Fitting a minibinder to a YbaB/EbfC protein

How can a small helical protein grip a surface that mixes oily side chains, charges and exposed loop backbone? Each asks for a different partner, and burying a polar group without one costs energy. That was the problem posed by our target, a YbaB/EbfC family nucleoid-associated protein. All structures and binding effects described here were inferred by computation, and none was observed in an experiment.

The target sequence was: MDSESIEKRLAKAMAQLEATEAAVAEAEGQLAHAEATVRSSDRAVEVTVTAQGDLTSVTFLDGKYRNMPAGQLAASVLEAVQEARARMARKVMATFEPFTKPNPEAPEISGFDVDWNKIFGPGVLEGPRSDRRRGAGRLRDEISEDPED

The 89-residue starting binder was: MNEENKDEKAEEIEEFKKILIEIIRKVEKAAKGNPKLSPRIKILNKRLDKLLEKILSNEGDSFVDNFSIIPDIIVLIKILQILKIFKKQ

The two are predicted to dock like this:
Amino acid sequence: MDSESIEKRLAKAMAQLEATEAAVAEAEGQLAHAEATVRSSDRAVEVTVTAQGDLTSVTFLDGKYRNMPAGQLAASVLEAVQEARARMARKVMATFEPFTKPNPEAPEISGFDVDWNKIFGPGVLEGPRSDRRRGAGRLRDEISEDPED
Amino acid sequence: MNEENKDEKAEEIEEFKKILIEIIRKVEKAAKGNPKLSPRIKILNKRLDKLLEKILSNEGDSFVDNFSIIPDIIVLIKILQILKIFKKQ
Repeated sequence: MDSESIEKRLAKAMAQLEATEAAVAEAEGQLAHAEATVRSSDRAVEVTVTAQGDLTSVTFLDGKYRNMPAGQLAASVLEAVQEARARMARKVMATFEPFTKPNPEAPEISGFDVDWNKIFGPGVLEGPRSDRRRGAGRLRDEISEDPED
Repeated sequence: MNEENKDEKAEEIEEFKKILIEIIRKVEKAAKGNPKLSPRIKILNKRLDKLLEKILSNEGDSFVDNFSIIPDIIVLIKILQILKIFKKQ
């Protein structure tokens, strides 16, 4: 009869959950002050985006805008903002990825693969310059999937 | 304007809801066979319900709203890992 053994394992797992909640909250607090500053590829514009996705700064560099058509300048700003958001999304992913790794104290529990593209939306992680193929990963793969979907 | 993104986001939220409901059902089934686990199972179910409420209330389409639910998703993933311990028993 292993009822007491299961209770001890559950109590340990609940303690680990509480510790994880505290560590995640600490990481979230550190990330709340993070910023990404990005220059456009033509170096005409520099933007800053917060972890909350807020655009807090746009700086026009070296007077280059004076020789740019408005459409080109707008494209440079959009490019820089999209790349800054990609960097912030990657920073968020890197910050929280360790919490998704397999627990070595419970090796029978396989790790799970968080589908960050579904969380952030398609294309956000790659930014405006990425043609890179992404490996597939799904948040729902960690437990039995909806078998008919 | 963002109708395509809203539809995709709503589908993601509905998918998470399906997963949470299935997990709650599996946890309740496991608890029926072991009365000593029922109090801890109730705690897990409470946390799952709370997480589901947060996910449902986070219906904004801004980048900020997506960041605010990530800690809750990590906690959900840890709860799923706890449930896998029960499944292997």

This starting design, for which no reliable bound arrangement emerged, was our first reference. At each step a script mutated the reference, and only an improvement replaced it.

We began with E8Y in the binder's first helix and I74L in its third, and computed binding stayed about level. One mutation traded a charge for an aromatic ring and the other reshaped a hydrophobic side chain. The complex was uncertain both before and after, so there were no contacts to interpret, and neither was kept.

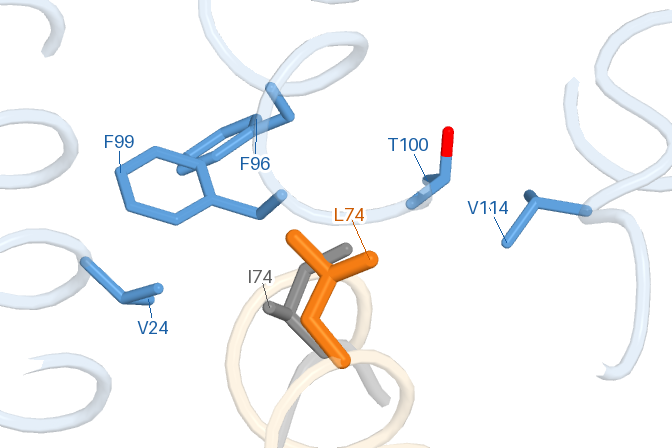
I74L near target V24, F96 and F99, with the old side chain in gray, the new one in orange and target residues in blue. Only one of the repeated predictions is pictured each time, with dashes for its possible hydrogen bonds; the text follows the consensus of the predictions, so the two can differ.

Next came L37F in the second helix and K78Q in the third, and computed binding rose sharply. A well-defined complex appeared. Binder F37 rested against target I6 and E7, while binder Q78 hydrogen-bonded to target T20 and lay against I109. A broad ring and a neutral amide plausibly suited these partly oily, partly polar patches, though their contributions could not be separated. This became the reference.

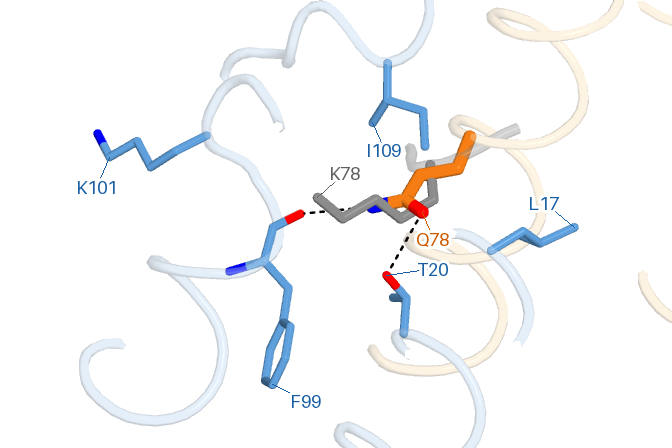
K78Q among target L17, T20, F99 and I109.

The combination of L44Y, F63Y, I70V and Q78V was expected to reduce affinity greatly. In the reference, binder L44 had touched target M14, I70 had nestled among target F96, W116 and I119, and Q78 had bonded to T20; binder F63 had no consistent partner. Afterwards the complex was no longer reliably placed. Valine cannot make the amide's hydrogen bond, but any of the four might have contributed, and all were discarded.

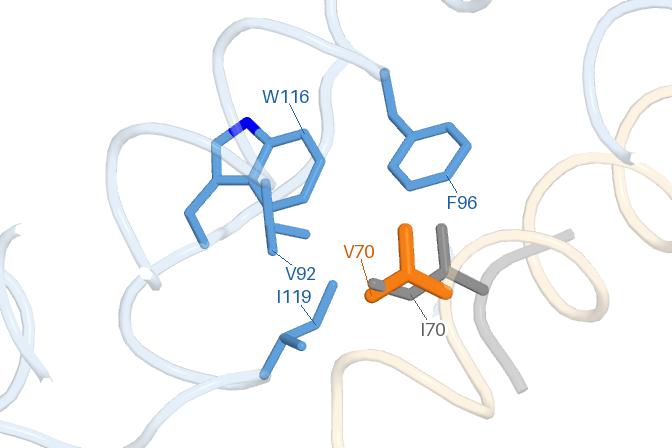
I70V beside target V92, F96, W116 and I119.

With I43N, L44I, Q81N and I82Q, computed binding fell steeply. Binder I43 and L44 had bordered target M14, I82 had covered target A13, L17 and I109, and Q81 had hydrogen-bonded to the target loop at S110 and G111. Putting amides on oily surfaces while shortening a hydrogen-bonding side chain may have been too costly. The arrangement again became uncertain, and the reference stood.

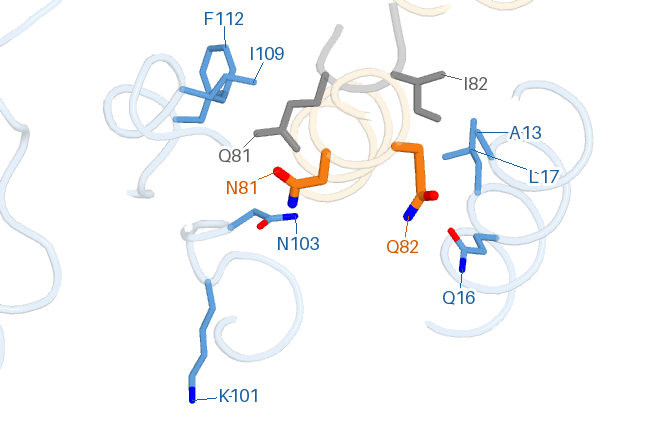
I82Q and Q81N near target A13, L17, I109 and F112.

F67M and Q78T, both in the third helix, lowered predicted affinity. Binder F67 had spanned target E28, L31, Q52 and V92, whereas methionine met A51, V92 and F120. Threonine at binder position 78 touched target L17 and I109 but lost the bond to T20, perhaps for lack of reach. Binder I85 also left target L10. We kept neither mutation.

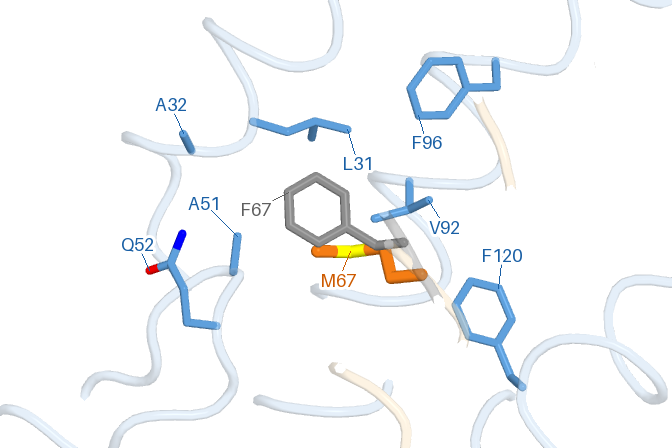
F67M among target L31, A51, Q52, V92 and F120.

R40S, V64T, Q78T and I79Y together brought a large drop in computed binding. Binder R40 had paired with target E7 and lain across L10 and M14; serine instead hydrogen-bonded to E18. Binder T64 found the backbone of target Q52, T78 lacked the T20 bond, and Y79 touched L17 as isoleucine had. The whole binder shifted, gaining contacts along its third helix but losing those from F37 to target I6 and from Q81 to S110. The new contacts apparently did not compensate, and the set was dropped.

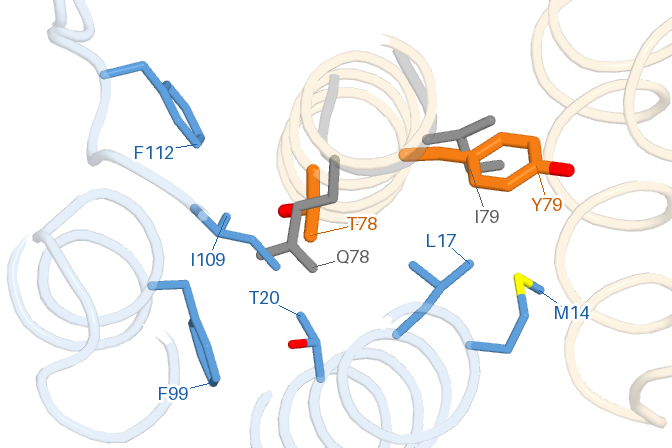
Q78T and I79Y near target M14, L17, T20 and I109.

F63I with V64Y left predicted affinity essentially unchanged. Neither binder position had held a steady contact in the reference. Isoleucine still had none, and although tyrosine reached target Q52, that did not translate into a gain. The reference was retained.

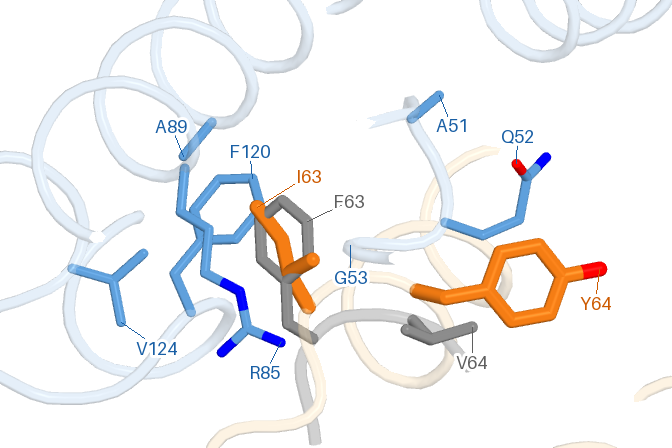
V64Y and F63I near target A51, Q52, R85 and F120.

I70V, now on its own, was expected to reduce affinity. Valine still met target F96 and W116 but no longer reached I119, and binder Q81 lost its bond to the backbone of target G111. The mutation removed just one methylene group, which suggested that this hydrophobic cluster needed to be well filled. Isoleucine stayed.

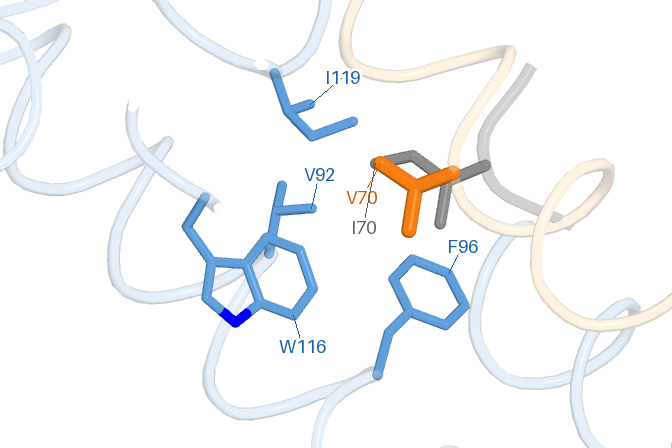
I70V with target V92, F96, W116 and I119.

When I85W was made near the end of the third helix, computed binding went up. Isoleucine had touched target L10 and E108, and the broad indole ring added I6 and R9. Elsewhere, binder I41 reached target L10, F86 reached I6 and R47 paired with E18, although F37 left I6 and Q78 lost its T20 bond. Wider coverage of the target's first helix probably outweighed those losses, and W85 entered the reference.

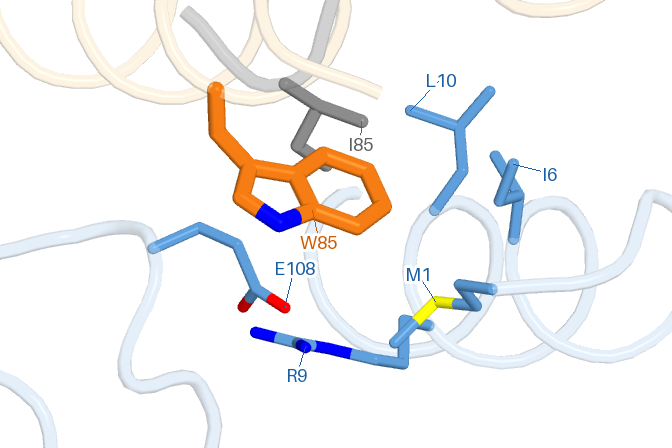
I85W against target I6, R9, L10 and E108.

E12Y, F67L, I77G and Q81E were together expected to enhance affinity. In the binder's first helix, E12 had only grazed target K118, whereas tyrosine lay along D115, K118 and I119 and hydrogen-bonded to the D115 backbone. Binder L67 preserved the contacts with target L31, V92 and F96, while G77 largely gave up F112. Binder E81 bonded to the backbone of target S110, G111 and F112, as suits a carboxylate facing a run of amide NH groups. Binder F63 also gained target A89 and V92, and N5 gained G121, while the R47 pairing with E18 disappeared. All four mutations were carried forward, with the credit undivided.

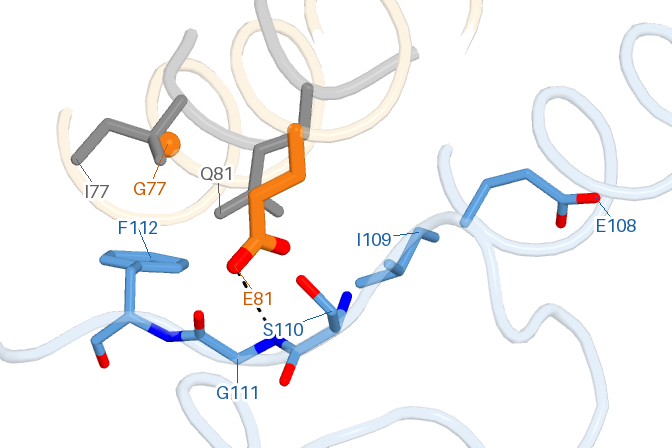
Q81E and I77G beside the target loop from E108 to F112.

The conservative mutation R47K, in the second helix, raised computed binding. Both side chains formed a salt bridge with target E21, so the local contacts did not explain the gain. Farther off, binder N34 bonded to target S3 and F37 settled against S3 and I6, while contacts from binder S38, I41 and I74 were lost. The helix may have seated a little differently. K47 joined the reference.

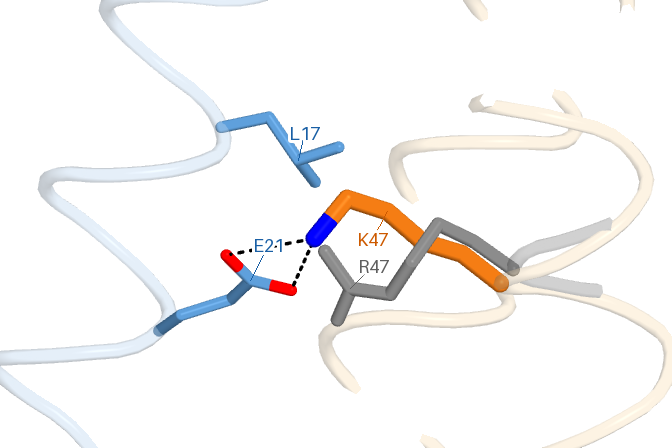
R47K near target L17 and E21.

K9Q in the first helix was expected to reduce affinity severely. Lysine had merely brushed target K118 and I119, and glutamine brushed F120, hardly enough to account for such a fall. However, binder N5 lost its contact with target P122, Y12 with D115 and N66 with I119, though K47 gained L17. The lysine may have helped position this end of the binder indirectly, and it was retained.

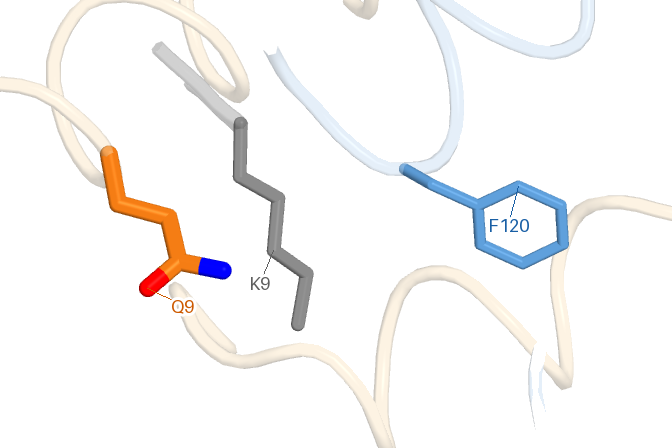
K9Q near target F120, with the old binder laid onto the new pose.

Computed binding went down with F37K and F63L. Binder F37 had covered target S3, I6 and E7, and F63 by now sat among target A51, M88, A89, V92 and F120. Neither replacement held a steady contact, and the binder's first helix rearranged its contacts, losing the bond from Y12 to target D115. Position 63 had tolerated isoleucine in an earlier paired change, when it had no partner. Both rings now seemed useful, though neither was tested alone, and both stayed.

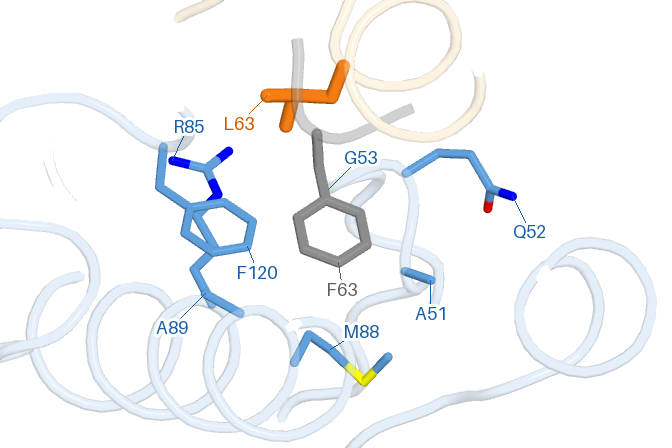
F63L near target A51, M88, A89 and F120.

N66I in the third helix also lowered predicted affinity. Asparagine had hydrogen-bonded to the backbone of target I119 while touching I119 and F120, but isoleucine made only glancing contact with I119. Binder N34 and F37 lost target S3 as well, although S38 and I41 regained contacts. Even beside oily side chains, the target's backbone apparently called for a polar partner, so we kept N66.

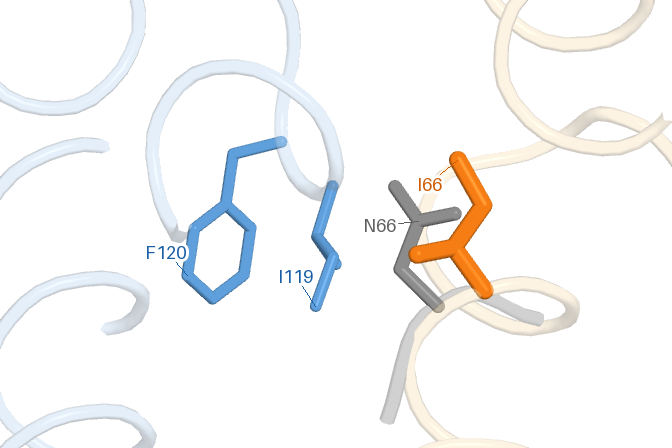
N66I beside target I119 and F120.

With K47A, affinity was expected to decline. Alanine could not make the salt bridge to target E21 and found no other steady contact. Since arginine and lysine had both made that bridge, a long, positive side chain seemed to matter here. The reference kept its lysine.

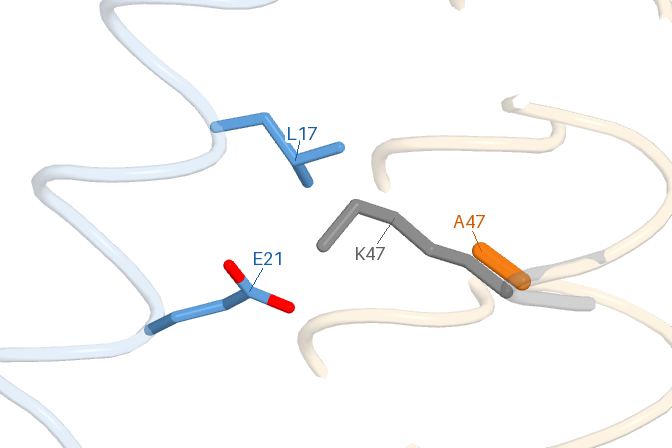
K47A near target L17 and E21.

R40V in the second helix reduced computed binding. Valine still touched target L10 and M14, but lost A11 and the salt bridge with E7. Arginine probably did two jobs, covering hydrophobic surface with its stem and pairing with the acid at its tip. The mutation was discarded.

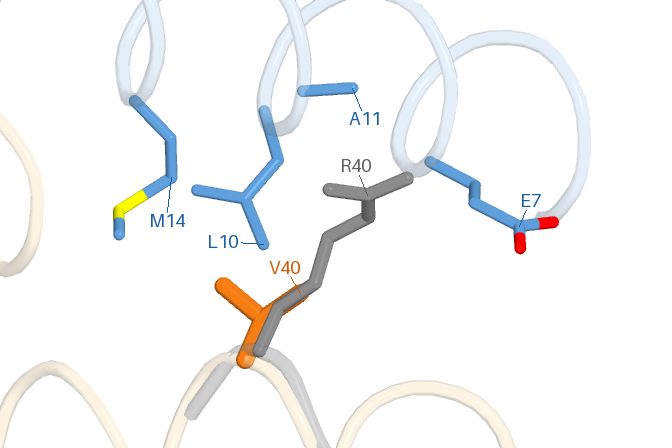
R40V beside target E7, L10, A11 and M14.

The best design overall was therefore the reference established by R47K. It carried E12Y, L37F, R47K, F67L, I77G, K78Q, Q81E and I85W, had a confidently modelled interface, and was predicted to bind far better than the start.

Its sequence was: MNEENKDEKAEYIEEFKKILIEIIRKVEKAAKGNPKFSPRIKILNKKLDKLLEKILSNEGDSFVDNLSIIPDIIVLGQILEILKWFKKQ

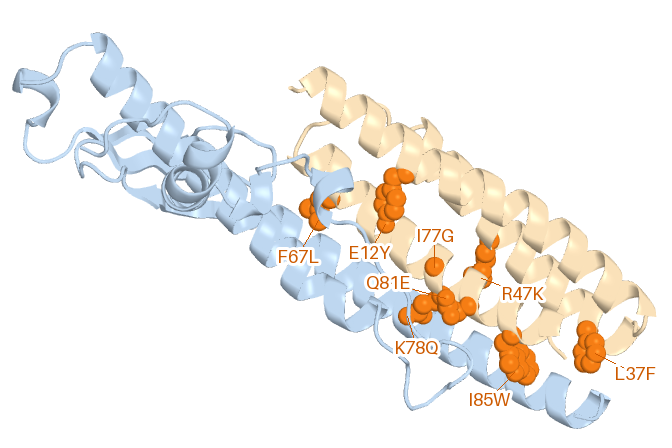
The whole final complex, with the target in pale blue, the binder in pale orange and side chains that differ from the start as orange spheres.

What, then, did this target want? The predictions favored generous hydrophobic coverage: binder I70 filling the cluster at target F96, W116 and I119, and W85 spreading over I6, R9 and L10. They also supported, less directly, the aromatic rings of binder Y12, F37 and F63 and the aliphatic side chains of L44 and I82.

Around that packing, the predictions favored long, positive side chains at binder 40 and 47, facing target E7 and E21, and asparagine at 66 for the I119 backbone. Binder Q78 near target T20 and E81 at the S110 loop belonged to favorable combinations, but were never isolated. The changes to avoid were shrinking I70, removing either salt bridge, making position 66 oily and replacing K9 with glutamine, a reminder that a residue with little contact could still matter to computed binding.